The target is acyl-coenzyme A thioesterase THEM4 from Aeromonas.

Target sequence: MISHARCMVCGIHNPDSLGIRFYQGEEGATEGLFIADERHQGYSDILHGGMTSTLLDAVMTHALLQRGIRGLTAELTVRFIAPIDIGSKVALSARIVDQRRGIYRLNAVASVGGIIVAKASAKFIKPKANDSAVAP

Starting nanobody binder, numbered sequentially along the chain: EVQLVESGGGLVQPGGSLRLSCAASGFPFDYYSFSWVRQAPGKGLEWIGRISGKGYTKYNPSLQSLVTISRDNSKNTLYLQMNSLRAEDTATYYCARHDLLTGEMAYWGQGTTVTVSS

Co-folded model of the target and the binder:
């Protein structure tokens, strides 16, 4: 938690943070809500694809954080299915789909009105040294 | 708490029309897609159709001429309009919310019963 305090998505100590709150959804899912803002557009009126990728990584990161796991993204694959118009109400959802000895695999989606507009899969690795550095 | 509550069922004569409602609460309604599903006595589930948060619909081809699905996002309510009802349309009718990640119908109401009889 402290190591995420300056996160650009959820960090309360980052003045440029989006301030997105992630919460526990159904069936072990982690969810978040985001309204696409012109400050984060790429092409006119379309959310930047890098911002979409950042949001998908964040919801997966929080799926681990909610379980007390401090994982670093080792691999992130994003499939952009449809553009996200500025003003769209975007739902993010992620689940852990596999874990093995400090390696965690997650899937996530971004959706608008219940229609998936982007998908992600990722591998996260729990860093041993980072735990030692922040543990009281 | 997520709630879906169907209403508007009852007894209707053959050839009649009926409008069912599904009132939703406990979640941001317009972020989700929903389906209507029915189950006749002693039969399996039959999917009627789906509606997205923006109002786009897709129907079971065998029913599409008889039904219309709509939603009013300002009232957090789904509707199922049924016309030219027959005895075979006697069933319990459910609304269901689709899971964001898997697309499956993961949360269901308790249903409302429609009986088509003279």
């Amino acid at each position: 938690m402290i190591s995420h305090a300056r996160c650009m998505v959820c960090g309360i100590h980052n003045p440029d943070s989006l301030g997105i709150r992630f919460y526990q959804g159904e069936e072990g899912a982690t969810e978040g809500l985001f309204i696409a803002d012109e400050r984060h557009q790429g092409y006119s009126d379309i959310l930047h694809g890098g911002m979409t990728s950042t949001l998908l990584d964040a919801v997966m990161t929080h799926a681990l954080l909610q379980r007390g796991i401090r994982g670093l993204t080792a691999e992130l694959t994003v499939r952009f299915i449809a553009p996200i118009d500025i003003g769209s109400k975007v739902a993010l959802s992620a689940r852990i789909v596999d874990q093995r000895r400090g390696i965690y695999r997650l899937n996530a989606v971004a959706s608008v009105g219940g229609i998936i507009v982007a998908k992600a899969s990722a591998k996260f690795i729990k860093p041993k040294a980072n735990d030692s550095a922040v543990a009281p | 708490e997520v709630q879906l509550v169907e209403s508007g069922g009852g007894l209707v004569q053959p050839g009649g029309s009926l409008r069912l409602s599904c009132a939703a609460s406990g979640f941001p309604f317009d972020y989700y897609s929903f389906s209507w599903v029915r189950q006749a006595p002693g039969k399996g589930l039959e999917w009627i159709g789906r509606i997205s948060g923006k109002g786009y619909t897709k129907y079971n081809p065998s029913l599409q001429s008889l039904v219309t699905i709509s939603r009013d996002n300002s009232k957090n309510t789904l509707y199922l309009q049924m016309n030219s009802l027959r005895a075979e349309d006697t069933a319990t009718y459910y609304c269901a919310r689709h899971d964001l990640l898997t697309g499956e119908m993961a949360y269901w109401g308790q249903g409302t019963t429609v009986t088509v009889s003279s």

Every structure and binding outcome here comes from computation, and none has been measured.

## Candidate 1: Ser33→Ala

The starting binder has no reliable pose, so the contacts of Ser33 in its CDR1 are unknown. How would Ser33→Ala change the interaction with the target?

Result: It is predicted to strengthen it greatly, and this candidate becomes the baseline. Ala33 rests on target Gly114 and forms a backbone-to-backbone hydrogen bond with target Gly113. A nonpolar side chain probably suits this glycine-rich loop better than a hydroxyl, which is costly to withdraw from water.

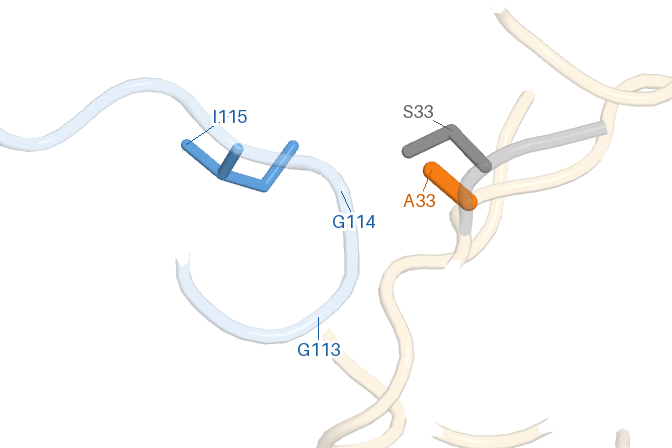
Ser33→Ala, with the old side chain in gray, the new one in orange and target Gly113, Gly114 and Ile115 in blue. Only one of the repeated predictions is pictured each time, with dashes for its possible hydrogen bonds; a bond that most other predictions lack is treated as absent in the text.

## Candidate 2: Asp30→Glu

Asp30 in CDR1 forms a salt bridge with target Lys89. Can Asp30→Glu be regarded as beneficial for engaging the target?

Result: No, it is predicted to be inconsequential, and the baseline stays. Glu30 keeps the bridge and also lies against Lys89, while binder Ala33 loses its backbone hydrogen bond. Either acid seems able to serve this lysine.

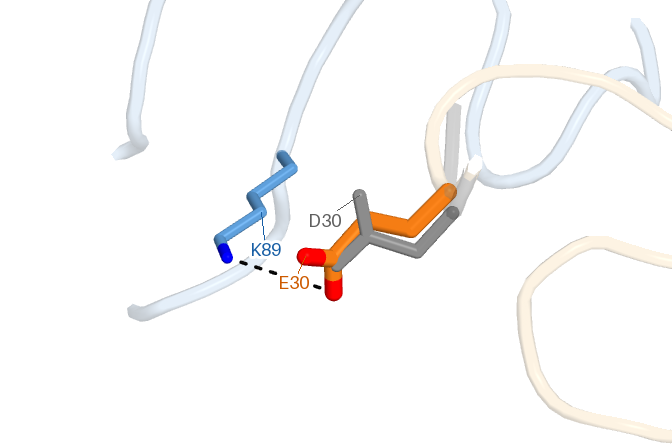
Asp30→Glu beside target Lys89.

## Candidate 3: Arg97→His and Leu100→Tyr

In CDR3, Arg97 forms a salt bridge with target Glu26, and Leu100 sits against target Ala91. Would you expect Arg97→His with Leu100→Tyr to loosen the binder's hold?

Result: Yes, the predicted hold loosens sharply, and neither swap is kept. No dependable pose emerges. Histidine is short and mostly uncharged, and tyrosine may crowd Ala91, but the two effects cannot be separated.

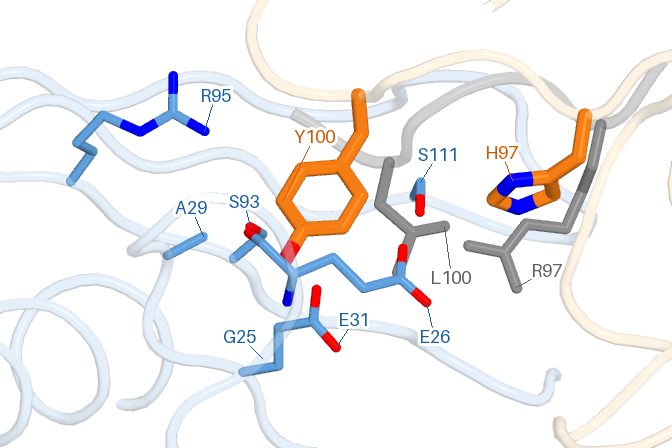
Arg97→His and Leu100→Tyr laid onto the baseline's pose, near target Glu26, Glu31, Ser93 and Arg95.

## Candidate 4: Asp99→Glu

Asp99 in CDR3 lies near the like charges of target Glu26 and Glu27. How does Asp99→Glu look for binding?

Result: Poor; predicted binding deteriorates greatly, so Asp99 stays. The binder can no longer be placed with confidence. The longer side chain may push its negative charge closer to the target's acids.

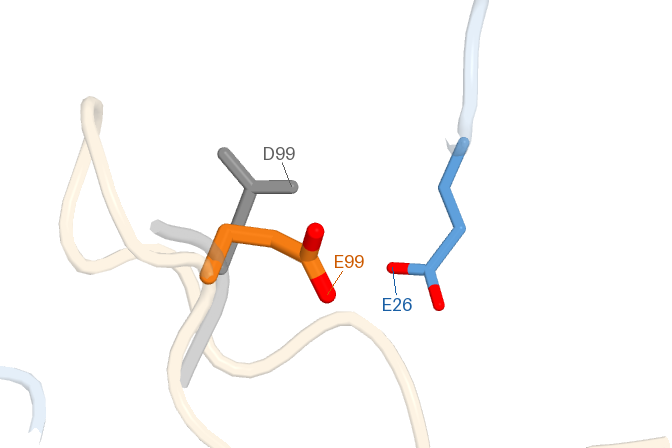
Asp99→Glu laid onto the baseline's pose, near target Glu26.

## Candidate 5: Arg97→Lys

Binder Arg97 pairs with target Glu26. Is Arg97→Lys a neutral change as far as binding goes?

Result: No, it is predicted to be detrimental and is dropped. Lys97 keeps the salt bridge, and new contacts appear, including a bridge from binder Asp99 to target Arg95, but binder Ala33 loses its hydrogen bond to target Gly113. These mixed changes do not clearly explain the decline; arginine's reach and shape may matter alongside its charge.

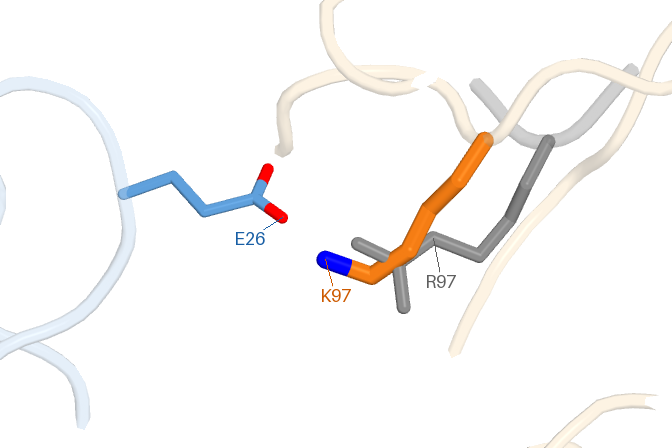
Arg97→Lys beside target Glu26.

## Candidate 6: Lys54→Tyr and Ala106→Lys

Lys54 in CDR2 meets the target through a salt bridge to Asp85, a hydrogen bond to Ser88 and packing against Val112. Ala106 in CDR3 has no lasting contact. Is it true that Lys54→Tyr with Ala106→Lys would leave binding unaffected?

Result: Yes, predicted binding is essentially unaffected, and the baseline stands. Tyr54 hydrogen-bonds to the backbone of target Lys89 and covers target Val112 and Gly113. Lys106 forms a salt bridge with target Glu27 but approaches the like charge of target Arg95. Gains and losses may cancel.

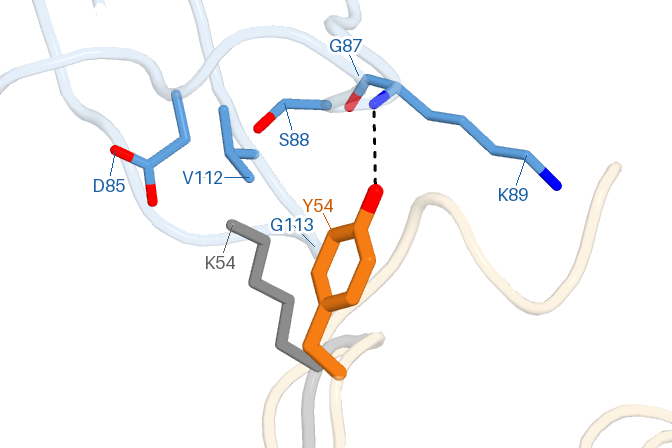
Lys54→Tyr among target Asp85, Ser88, Lys89, Val112 and Gly113.

## Candidate 7: Tyr31→Trp

Tyr31 in CDR1 nestles against target Leu33, Lys89, Val90 and Ala91, and its backbone hydrogen-bonds to that of target Gly114. How would Tyr31→Trp change the interaction?

Result: It is predicted to weaken it severely, so Tyr31 stays. No convincing pose remains. The larger ring system probably cannot fit the space that tyrosine occupies.

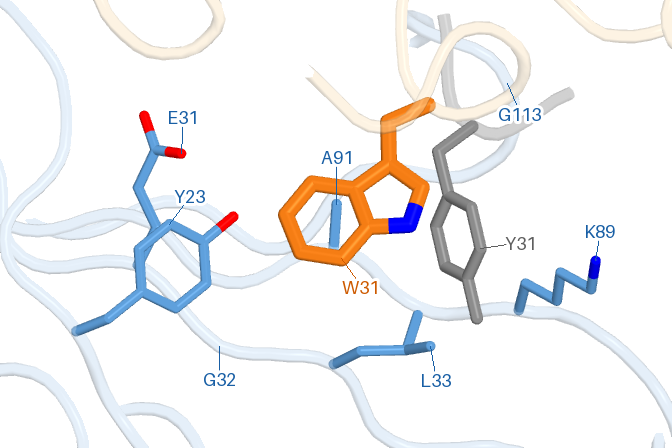
Tyr31→Trp near target Glu31, Leu33, Lys89 and Ala91.

## Candidate 8: Asp30→Glu and Ser52→Asp

Binder Asp30 pairs with target Lys89, and Ser52 in CDR2 touches target Ile115. Can Asp30→Glu with Ser52→Asp be regarded as beneficial?

Result: No, the pair makes little difference to predicted binding and is not kept. Glu30 holds the salt bridge and Asp52 still meets Ile115. Binder Leu100 gains contact with target Ser93, while binder Lys54 leaves target Val112. Both swapped positions keep their partners, which may explain the tolerance.

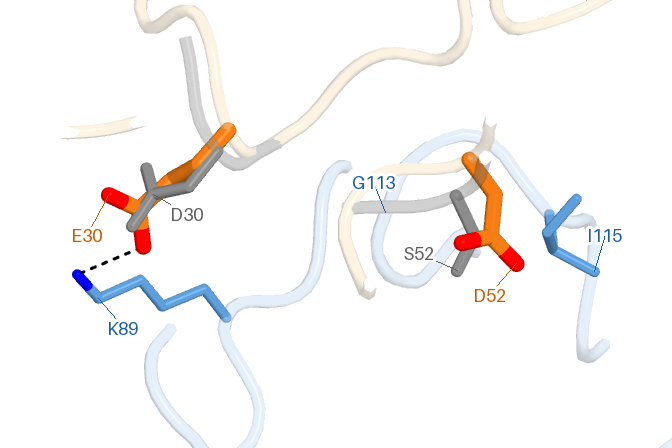
Asp30→Glu and Ser52→Asp with target Lys89, Gly113 and Ile115.

## Candidate 9: Thr102→Glu

Thr102 in CDR3 only grazes target Arg95. Would you expect Thr102→Glu to loosen the binder's hold?

Result: Yes, the modelled hold loosens greatly, and Thr102 stays. An acid near arginine might seem attractive, but no trustworthy pose results, so contacts cannot explain the loss. The swap may disturb the shape of CDR3.

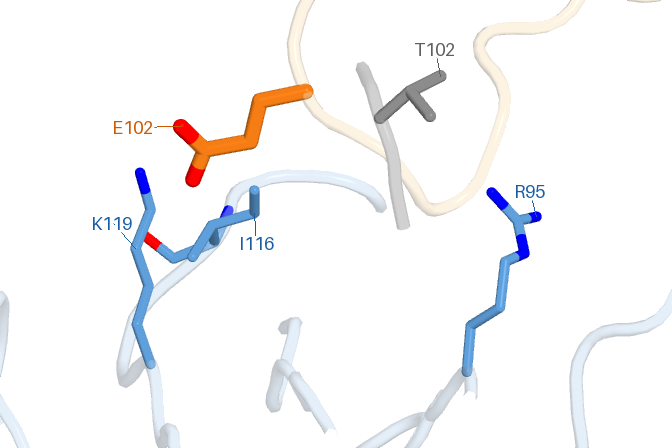
Thr102→Glu laid onto the baseline's pose, near target Arg95, Ile116 and Lys119.

## Candidate 10: Lys54→Arg and Tyr107→Met

Binder Lys54 contacts target Asp85, Ser88 and Val112, while Tyr107 in CDR3 leans on target Glu26. How does Lys54→Arg with Tyr107→Met look for binding?

Result: Poor; computed binding deteriorates, and the baseline stays. Arg54 keeps Ser88 and Val112 but lacks the bridge to Asp85, and Met107 only brushes Glu26. Binder Ala33 also loses its backbone hydrogen bond. Either swap, or both, could be responsible.

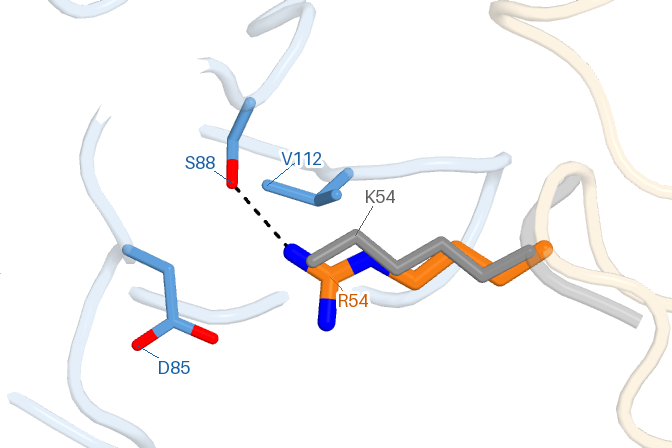
Lys54→Arg with target Asp85, Ser88 and Val112.

## Candidate 11: Tyr31→Gln

Binder Tyr31 lies across target Leu33 and the target strand from Lys89 to Ala91. Is Tyr31→Gln a neutral change for binding?

Result: No, it is predicted to be highly detrimental and is set aside. The binder's placement becomes uncertain. A flexible, polar amide probably cannot replace the ring's broad packing surface.

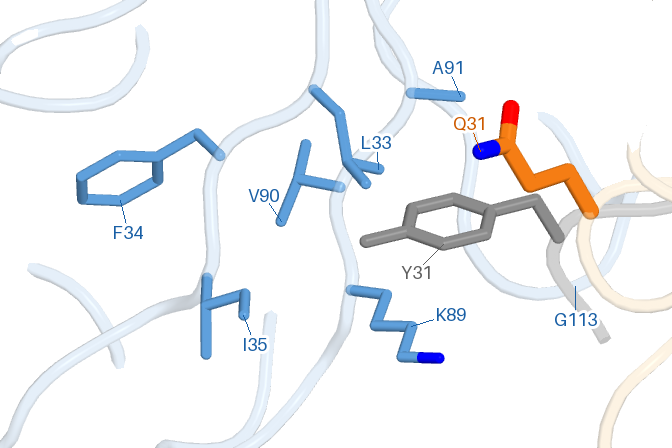
Tyr31→Gln near target Leu33, Lys89, Val90 and Ala91.

## Candidate 12: Leu101→Trp and Tyr107→His

In CDR3, Leu101 fits against target Ser93, Arg95, Ala108 and Val109, and Tyr107 against target Glu26. Is it true that Leu101→Trp with Tyr107→His would leave binding unaffected?

Result: No, predicted binding drops steeply, and both swaps are discarded. There is no reliable pose to inspect. Tryptophan may overfill leucine's site and histidine may offer Glu26 less surface, but neither is tested alone.

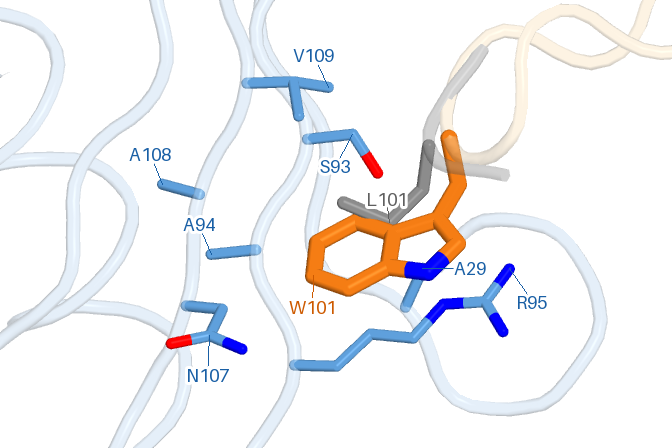
Leu101→Trp among target Ser93, Arg95, Ala108 and Val109.

## Candidate 13: Pro28→Lys

Pro28 in CDR1 rests against target Leu33. How would Pro28→Lys change the interaction?

Result: It is expected to weaken it, so Pro28 stays. Lys28 still touches the same leucine, so the contacts leave the loss unexplained. Proline may stiffen CDR1 or simply be a better neighbor for a hydrophobic side chain.

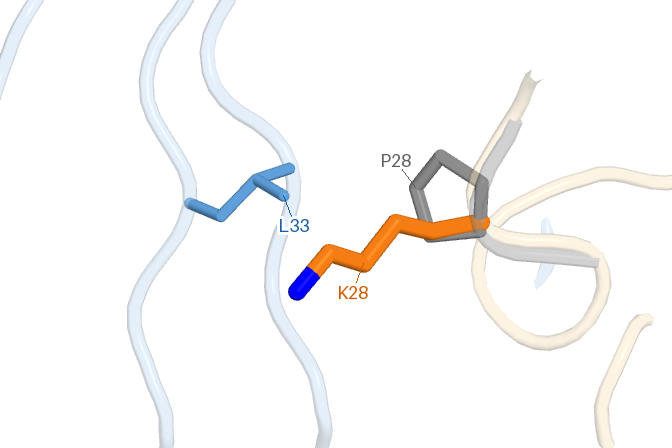
Pro28→Lys beside target Leu33.

## Candidate 14: Ala106→Leu

Binder Ala106 makes no consistent contact with the target. Can Ala106→Leu be regarded as beneficial?

Result: No, its predicted effect is negligible, and the baseline is unchanged. Leu106 reaches target Glu27, but a hydrophobic group probably gains little against a charged loop residue.

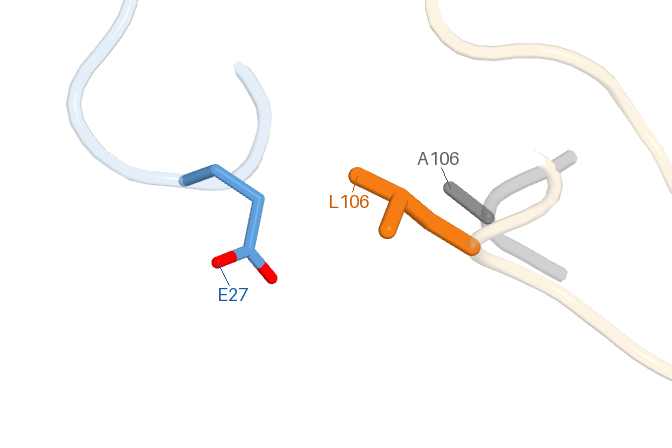
Ala106→Leu beside target Glu27.

## Candidate 15: Gly103→Gln

Gly103 in CDR3 has no regular partner on the target. Would you expect Gly103→Gln to loosen the binder's hold?

Result: No, it tightens the predicted hold, and this candidate becomes the baseline. Gln103 hydrogen-bonds to the backbone of target Gly114 and lies against target Ile116. Binder Leu100 also reaches target Ser93, and binder Asp99 is no longer close to target Glu26. Glutamine likely spans a gap that glycine leaves open, supplying both packing and a polar bond.

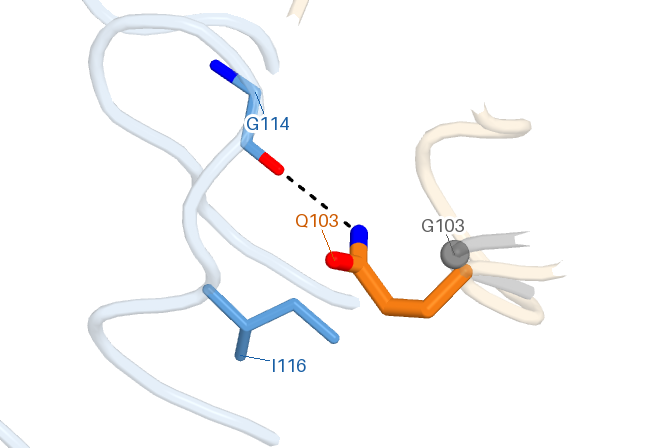
Gly103→Gln with target Gly114 and Ile116.

## Candidate 16: Tyr31→Val and Tyr32→Leu

In CDR1, Tyr31 covers target Leu33 and Lys89 to Ala91, whereas Tyr32 only skims target Glu31, Gly113 and Gly114. How does Tyr31→Val with Tyr32→Leu look for binding?

Result: Poor; predicted binding falls sharply, and both tyrosines stay. No well-defined pose is found. Losing the ring at position 31 is a plausible cause, given the single swaps there, though Leu32 may contribute.

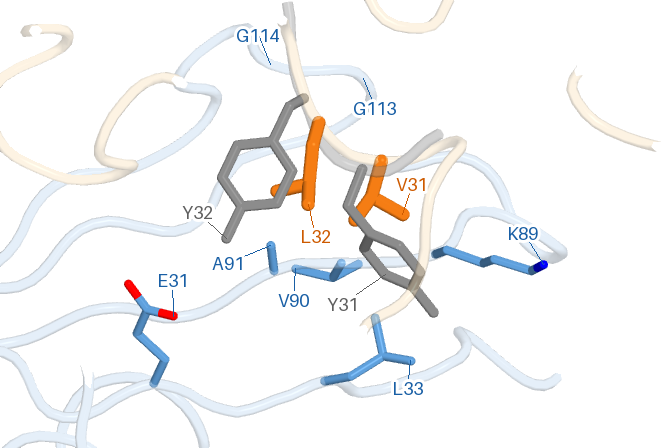
Tyr31→Val and Tyr32→Leu near target Glu31, Leu33, Lys89, Ala91 and Gly114.

## Candidate 17: Arg97→Gln

Binder Arg97 still forms its salt bridge with target Glu26. Is Arg97→Gln neutral as far as binding goes?

Result: No, it is computed to be detrimental, so Arg97 stays. Gln97 makes no sustained contact with the target. Losing the charge pair probably outweighs the added packing between binder Asp30 and target Lys89.

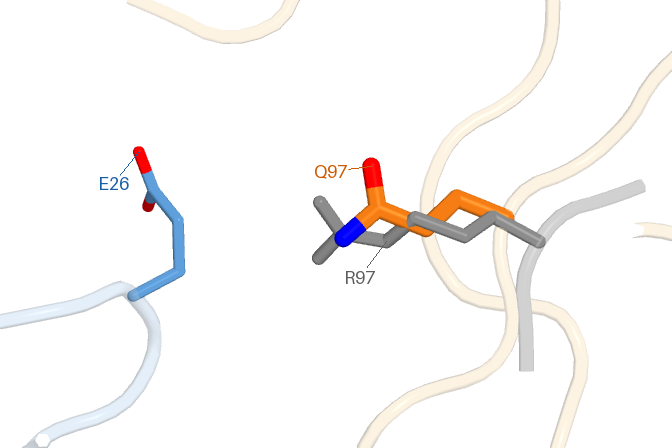
Arg97→Gln near target Glu26.

## Candidate 18: Asp30→Glu and Ala33→Leu

Binder Asp30 pairs with target Lys89, while binder Ala33 touches target Gly114 and shares a backbone hydrogen bond with target Gly113. Is it true that Asp30→Glu with Ala33→Leu would leave binding unaffected?

Result: No, predicted binding rises, and both swaps join the baseline. Glu30 keeps the salt bridge and adds packing against Lys89. Binder Leu33 gives up the hydrogen bond but spans target Gly114 and Ile115, and binder Leu101 trades target Ala108 for Ala94. Because Asp30→Glu alone is neutral on an earlier baseline, leucine's larger hydrophobic surface is the likelier source of the gain.

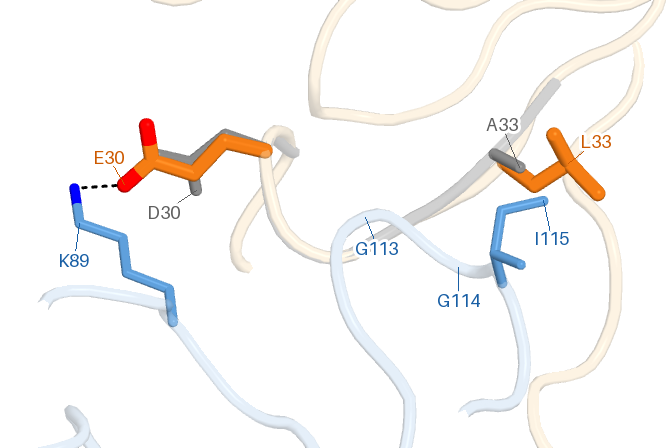
Asp30→Glu and Ala33→Leu with target Lys89, Gly113, Gly114 and Ile115.

## What the target wants from a binder

The best design overall is candidate 18, which carries Asp30→Glu, Ser33→Leu and Gly103→Gln relative to the start. Its interface is modelled with confidence, and its predicted binding is far better than the starting binder's.

Final sequence: EVQLVESGGGLVQPGGSLRLSCAASGFPFEYYLFSWVRQAPGKGLEWIGRISGKGYTKYNPSLQSLVTISRDNSKNTLYLQMNSLRAEDTATYYCARHDLLTQEMAYWGQGTTVTVSS

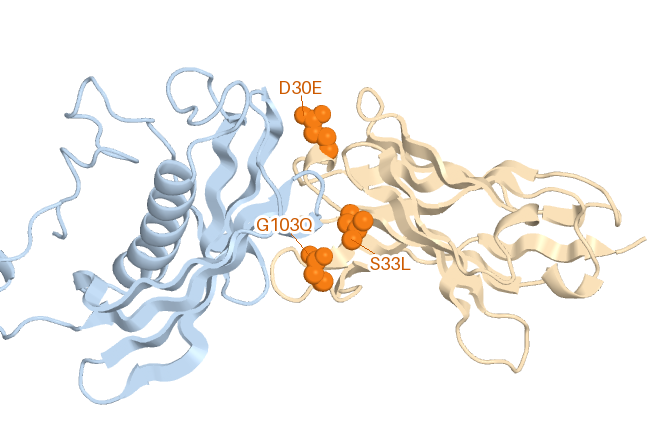
The final complex, with the target in pale blue, the binder in pale orange and the side chains that differ from the start as orange spheres.

The predictions favor a binder that engages the target from Gly113 to Ile116. Binder position 33 prefers a nonpolar side chain, with leucine apparently ahead of alanine, and glutamine at 103 adds packing and a hydrogen bond to the target's backbone. In the final model, binder Gly53 supplies a backbone hydrogen bond to target Gly113.

On the target's strands, the favored binder residues are tyrosine at 31, proline at 28 and either acid at 30, facing target Lys89. Binder Leu100 and Leu101 also pack on these strands and appear worth keeping, although they are changed only in paired swaps. Target Glu26 is best served by arginine at binder position 97, with binder Tyr107 alongside, while binder Asp99 pairs with target Arg95.

The predictions argue against tryptophan or glutamine at binder position 31, lysine at 28, glutamate at 99 or 102, and replacing Arg97, even with lysine. Binder position 106 tolerates change, but reaching target Glu27 from there brings no evident gain in predicted binding.